# Designing a nanobody against a HigA family antidote protein

The target is an addiction module antidote protein of the HigA family, from Eubacteriales.

Target sequence: MMDLEPISPGEILQEEFLNPLNITAYRLAKEIHIPQSRISDILSGKRGITADTAMRFAMYFGTTPQFWLNIQNQYDLDMLKVSGKIVNMSDIRPYNLMQG

Starting nanobody, numbered sequentially along the chain: QWQLVESGGGLVQAGGSLRLSCTASGFDFRFYVIGWYRQTAGNEREWVAFILLARKSEYADSVKGRFTISRDNAKNTVYLQMNSLKPEDTAVYYCAARDFASFSYFRLKFDYWGQGTPVTVSS

A model of the two together, with the target as the first chain:
Amino acid sequence: MMDLEPISPGEILQEEFLNPLNITAYRLAKEIHIPQSRISDILSGKRGITADTAMRFAMYFGTTPQFWLNIQNQYDLDMLKVSGKIVNMSDIRPYNLMQG
Amino acid sequence: QWQLVESGGGLVQAGGSLRLSCTASGFDFRFYVIGWYRQTAGNEREWVAFILLARKSEYADSVKGRFTISRDNAKNTVYLQMNSLKPEDTAVYYCAARDFASFSYFRLKFDYWGQGTPVTVSS
């Protein structure tokens, strides 16, 4: 069966966009008008993708901004599962919606 | 209308090779994860491989080292190169697609499926 680890948005950016397109982090930062340190932080996983960055990536790569935001959201959820932090939430009981 | 169409299946002797193709129409293939599954009669579909948007791929343990998945986004096509085929590789092979933005490594689930291409490996 599959035993996979979540891929960060930075890794997706590097391996599935920048590398195949022969675009450097420097060129990306320059062309979307943000500091190179923001791109470097995203690539290293120090910074998540925000709405502003998602919009700039969308305009540059021809995606929707939701594409990047959804990747970030799915990664964050997957990392909760990998980290075991969900065990710390085990005492949360569902609200009984039938009561209203 | 969207379609996924598999081709390249057939009869091959053990130790031989086949290359399956999966061609998409009716949607933008570039932003979909593409997977291959296989199914024998009376059994559930078994995951074989998937490939992300460009090149990153994963394989089931039973096919690692023998099968290679690749994609050509300009042709809306994914390939499965199957080498060193064994009789247990006999199955109907299905291509499947999932929007990458909703893809989860914990739960491998695909939304769109082809009709399948049969592969028979004789001993």

All structures and binding outcomes described here are computed predictions, and none has been measured.

## 1. S104D and F106N

Do S104D and F106N improve the fit to the target? No, predicted binding worsens, and the starting design remains the parent, the best design so far.

In the parent's CDR3 loop, S104 lies against target Q74 and hydrogen-bonds to D78, while F106 covers target D78, K81 and V82. The candidate cannot be placed reliably on the target. Aspartate may repel D78, and asparagine gives up a nonpolar surface, so either replacement could be responsible.

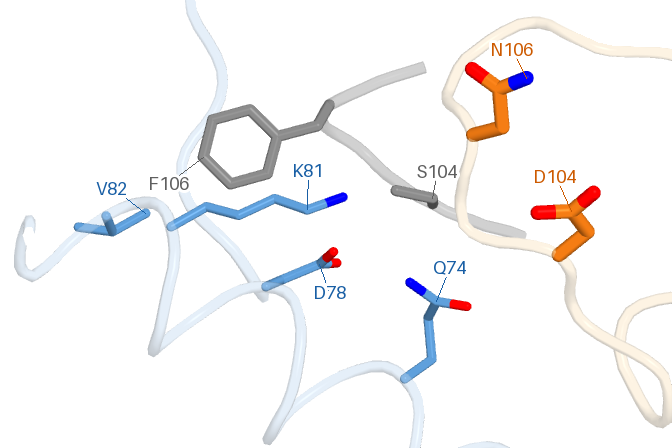
S104D and F106N overlaid on the parent's pose, with old side chains in gray, new ones in orange, and target Q74, D78, K81 and V82 in blue. The close-ups each come from a single predicted structure, whose polar contacts are dashed; the text follows the consensus of the predictions, so the two can differ.

## 2. L53A and L108G

Before L53A and L108G go on an order sheet, do they hurt binding? Yes, modelled binding suffers, and both are dropped.

L53 in CDR2 touches target F17 and F67 and makes a backbone hydrogen bond to E16. L108 in CDR3 meets target M2. Shortening both leucines probably removes useful hydrophobic contact, though the candidate has no dependable pose to confirm it.

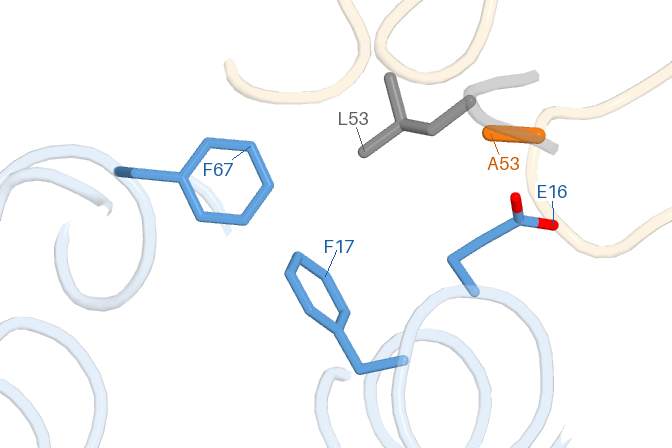
L53A beside target E16, F17 and F67.

## 3. L53T and D111G

Are L53T and D111G good or bad for binding? Bad, by prediction, so the parent stays.

Threonine offers target F17 and F67 a shorter, more polar partner than leucine. D111 makes no lasting contact with the target, but glycine there could loosen CDR3. Both explanations are inferences, since the candidate's placement is uncertain.

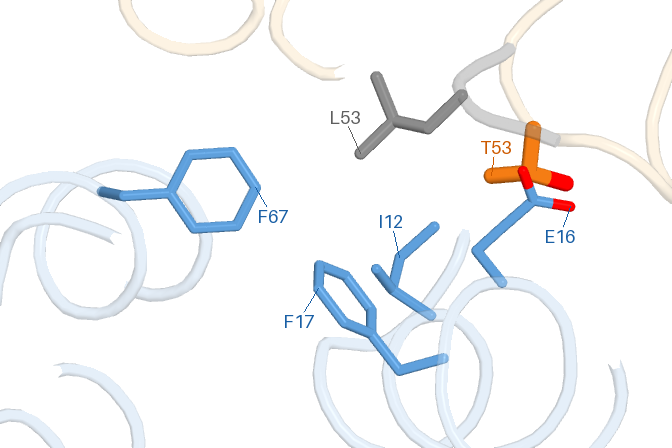
L53T overlaid on the parent's pose, with target I12, E16, F17 and F67.

## 4. Y105W and F106Y

Is the candidate with Y105W and F106Y predicted to improve on the parent? No, the two are roughly equal, and the parent is kept.

The parent's Y105 rests on target L4 and I7, and its F106 on target D78, K81 and V82. Both replacements preserve aromatic character while adding bulk, which may explain why little changes. Where the new rings would sit is unresolved.

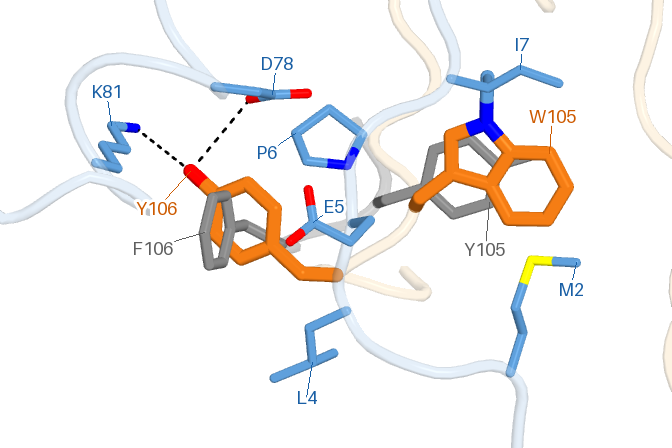
Y105W and F106Y with target residues including L4, I7, D78 and K81.

## 5. F106L

Does F106L make the interface more complementary? Yes, predicted binding improves, and this candidate becomes the parent.

Leucine keeps the contacts with target D78, K81 and V82 and adds P6. A smaller, branched side chain seems to fit better than a flat ring between that helix and the target's N-terminal loop. Elsewhere, binder L52, R55 and Y105 gain contacts with target E16, P20 and E5 respectively, while binder A101 leaves target F67, so some of the benefit may be indirect.

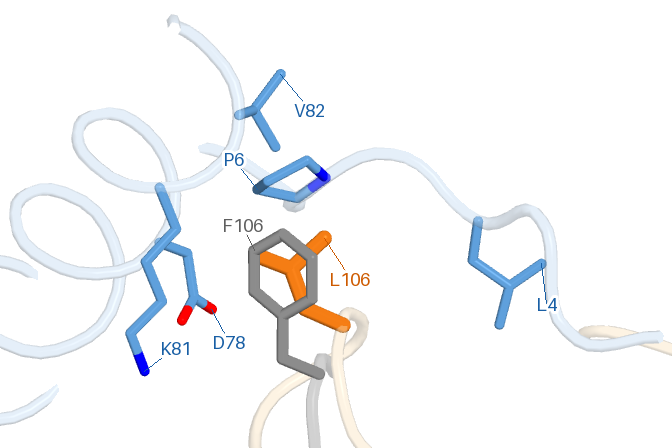
F106L among target L4, P6, D78, K81 and V82.

## 6. F100Y

Would F100Y hurt binding? Yes, predicted binding suffers badly, and phenylalanine stays.

F100 in CDR3 sits against target I12, F67 and I71, a hydrophobic cluster. Tyrosine adds only a hydroxyl, yet the candidate has no convincing bound pose. The likely cost is crowding, or burying a polar group without a hydrogen-bond partner to replace water.

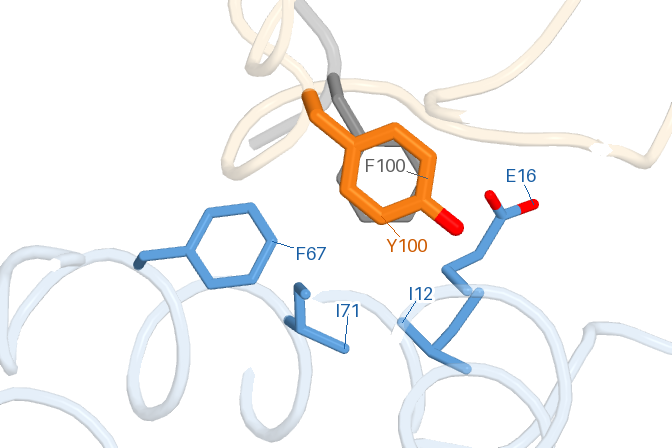
F100Y with target I12, E16, F67 and I71.

## 7. L53F and E58S

Is pairing L53F with E58S good or bad for binding? Very bad, according to the prediction, and neither is kept.

In the parent's CDR2, L53 contacts target F67 and bonds through its backbone to E16, while E58 leans on target L4. A bulky ring might displace that backbone, and serine may be too short to reach L4. Without a trustworthy pose, neither idea can be checked.

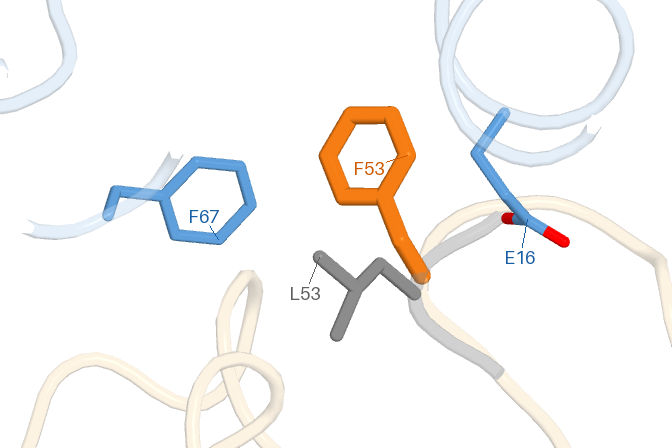
L53F next to target E16 and F67.

## 8. F50L and L52I

Are F50L and L52I expected to improve on the parent? No, they are a predicted step backward and are discarded.

Binder F50 rests against target L4, whereas leucine only grazes M2 and L4. At position 52, isoleucine contacts target I7 instead of E16. Binder L53 now leans on target E16 but loses its backbone bond to it and its contact with F67. Binder A54 leaves target P20, although A101 regains target F67. Together, these mild-looking replacements appear to shift CDR2 out of place.

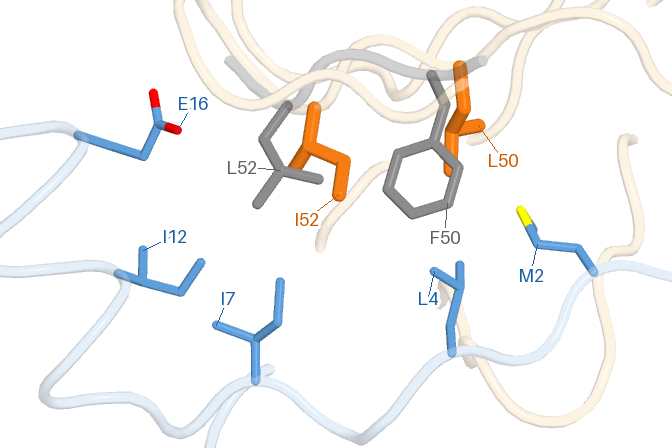
F50L and L52I with target M2, L4, I7, I12 and E16.

## 9. E58I

Does E58I improve complementarity with the target? No, computed binding worsens, so glutamate remains.

Isoleucine keeps the contact with target L4 and adds M2. In CDR3, however, Y105 loses target E5 and L106 loses target P6. One reading is that gripping the target's N-terminal loop differently at one point draws it away at another, so an added hydrophobic contact need not be a net gain.

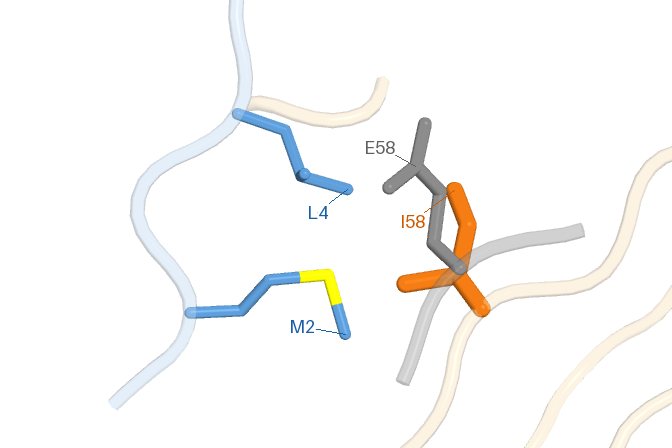
E58I beside target M2 and L4.

## 10. R55F

Before R55F is ordered, is it expected to harm binding? Yes, modelled binding suffers, and the parent stands.

R55 in CDR2 lies along target N19 and P20 and makes a backbone hydrogen bond to E16. Phenylalanine preserves only the bond, and neighbouring binder A54 also loses target P20. The ring seems to give up contact without finding any in return.

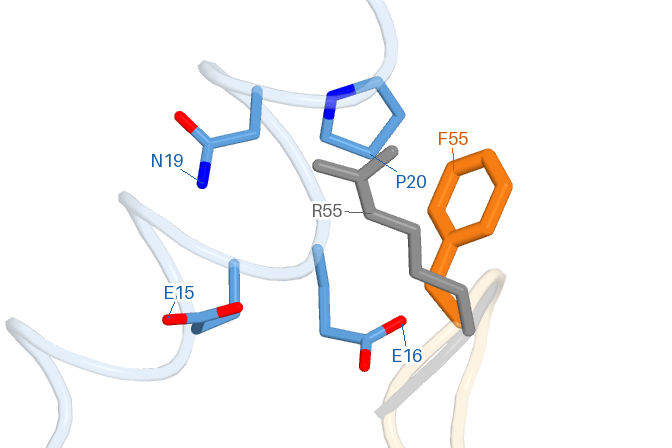
R55F with target E15, E16, N19 and P20.

## 11. R55H and F103W

Are R55H and F103W good or bad for binding? Bad, in the model, and neither carries forward.

Histidine stays against target P20 and hydrogen-bonds to the backbone of E15, but it lacks arginine's backbone bond to E16 and contact with N19. Position 103 in CDR3 only brushes target Q74 with either ring. The lost E16 bond is a plausible cause, though tryptophan could also contribute.

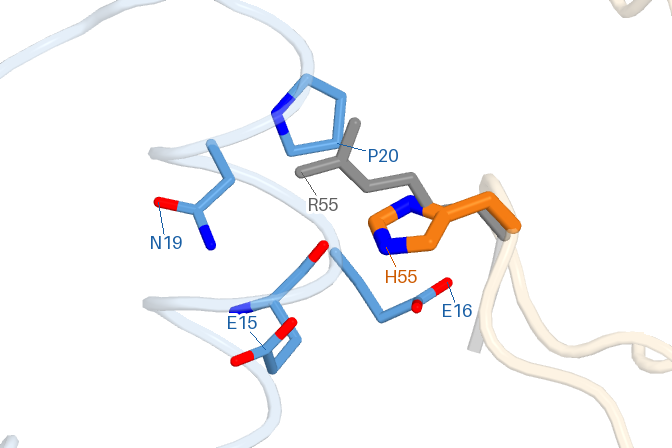
R55H near target E15, E16, N19 and P20.

## 12. K56R and L108I

Is the candidate with K56R and L108I predicted to surpass the parent? Yes, it is an improvement, and both replacements carry forward.

K56 in CDR2 forms a salt bridge with target E11 and touches I7, E15 and E16. Arginine bridges to E15 instead, keeping the I7 contact and a backbone bond to E16. Its broad, charged tip may suit this acidic helix. Binder position 108 meets target M2 before and after, but isoleucine could still share the credit.

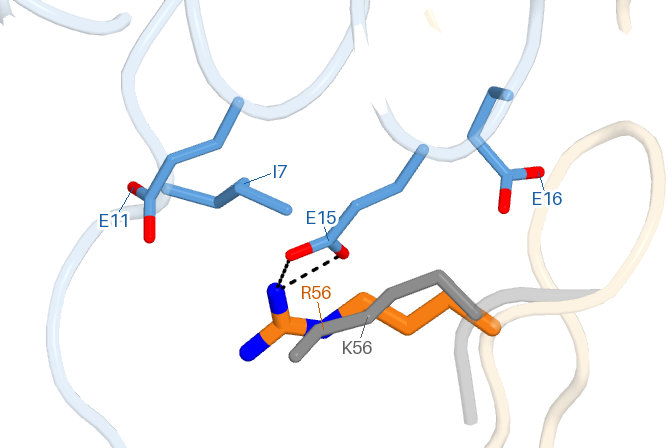
K56R among target I7, E11, E15 and E16.

## 13. F100Y

Does F100Y improve the fit in this newer parent? No, predicted binding again worsens sharply, and the replacement is rejected.

Binder F100 still faces target I12, F67 and I71, and the tyrosine candidate again cannot be positioned with confidence. The same result from a lone replacement in two parents strengthens the inference that this patch accommodates a hydroxyl poorly.

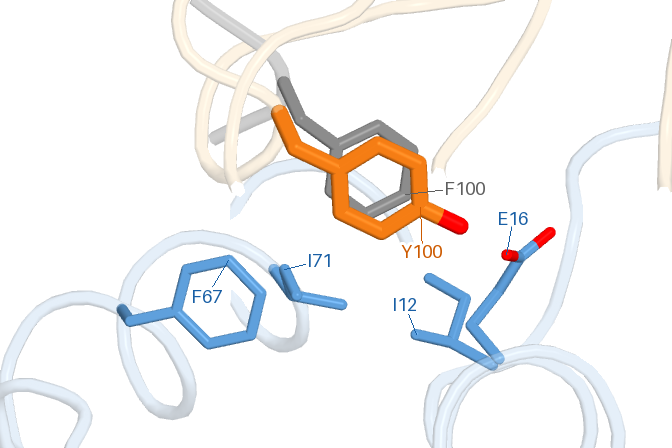
F100Y beside target I12, E16, F67 and I71.

## 14. F31L and I34M

Would ordering F31L and I34M mean sacrificing binding? No, the pair is predicted to help, and the candidate becomes the parent.

In CDR1, leucine keeps phenylalanine's contacts with target T63 and F67, while position 34 has no persistent target contact either way. Nearby, binder R30 gains hydrogen bonds to the backbone of target F61 and G62. Binder L53 loses target F67, and Y105 loses target E5. CDR1 may settle into a more favorable position, through the smaller side chain at 31, altered internal packing at 34, or both.

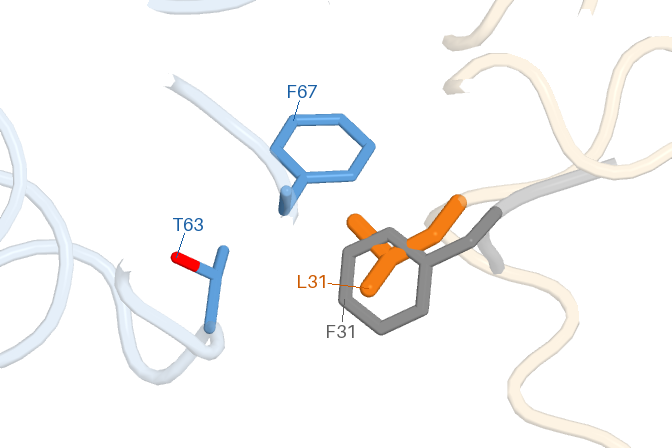
F31L with target T63 and F67.

## 15. L53V and E58I

Is combining L53V with E58I good or bad for binding? The prediction is very bad, so the parent is retained.

Binder L53 now contacts target F17 while holding its backbone bond to E16, and binder E58 touches target L4. No reliable pose emerges for the candidate. E58I is already unfavorable alone in an earlier parent, and valine, shorter than leucine and branched nearer the backbone, may compound the loss.

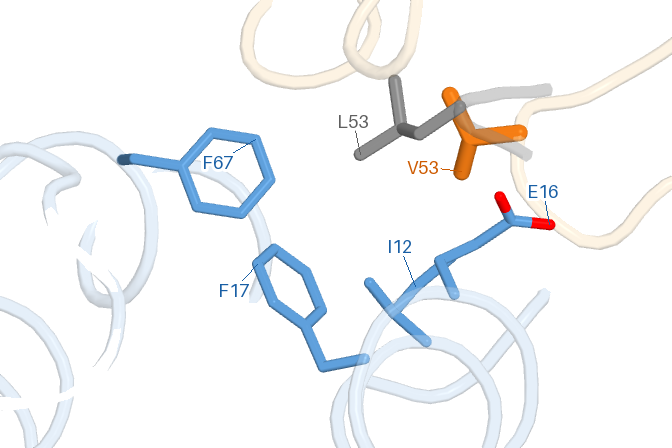
L53V near target I12, E16, F17 and F67.

## 16. R55Y and F100L

Are R55Y and F100L predicted to improve on the parent? Yes, they are an improvement, and both are kept.

Tyrosine at 55 retains the backbone bond to target E16 and trades P20 for E15, a contact that phenylalanine there does not find. Leucine at 100 still meets target I12, F67 and I71, so this patch evidently does not require a ring. Binder W47 gains target M1, and L53 takes over from A54 in lying against target E16. Neither replacement is tested alone, so their shares are unknown.

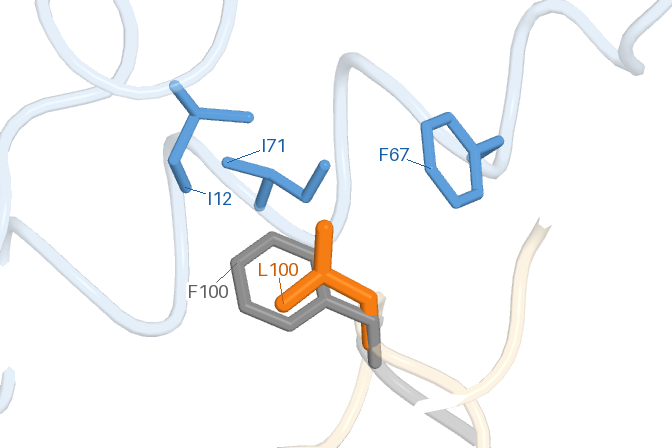
F100L among target I12, F67 and I71.

## 17. S102T

Does S102T improve complementarity at the interface? No, predicted binding is essentially unchanged, and serine stays.

Either residue at this CDR3 position only skims target Q74, so the added methyl group probably has little to press against. Binder Y105 gains a contact with target P6, without evident benefit.

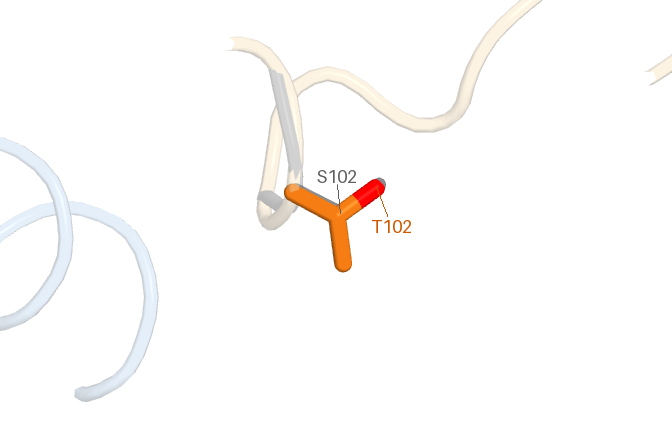
S102T, with no target residue close enough to be drawn.

## What this target wants from a binder

The best design overall is candidate 16, carrying F31L, I34M, R55Y, K56R, F100L, F106L and L108I. It is predicted to bind far better than the starting nanobody, and its interface is modelled with confidence.

Final sequence: QWQLVESGGGLVQAGGSLRLSCTASGFDFRLYVMGWYRQTAGNEREWVAFILLAYRSEYADSVKGRFTISRDNAKNTVYLQMNSLKPEDTAVYYCAARDLASFSYLRIKFDYWGQGTPVTVSS

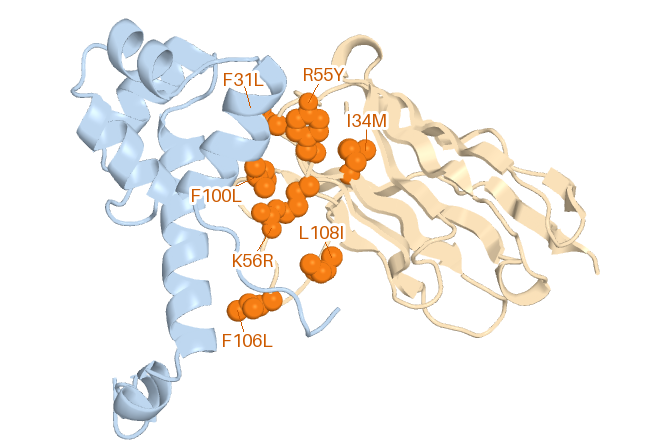
The whole final complex, with the target in pale blue, the binder in pale orange, and side chains that differ from the start as orange spheres.

The predictions favor nonpolar side chains of moderate size on the target's hydrophobic patches. Binder L100 covers target I12, F67 and I71, binder L31 meets target T63 and F67, and binder L106 spans target P6, D78, K81 and V82. Only at 106 is leucine's advantage over phenylalanine isolated.

Along the acidic helix, they favor a CDR2 whose backbone at positions 53 to 56 hydrogen-bonds to target E16. Leucine suits position 53, beside target F17, and a positive side chain suits 56, where the final arginine bridges to target E11 and E15.

Around these contacts, binder F50, E58 and Y105 hold target L4, while W47 and I108 meet target M1. Binder R30 hydrogen-bonds to the backbone of target F61 and G62, and the small, polar S104 to target D78.

The predictions argue most clearly against tyrosine at 100, and also against isoleucine at 58 and phenylalanine at 55. Every candidate that replaces L53 fares worse, though each carries a second replacement. The pairs S104D with F106N, F50L with L52I, and R55H with F103W are likewise disfavored, with the blame within each pair unresolved.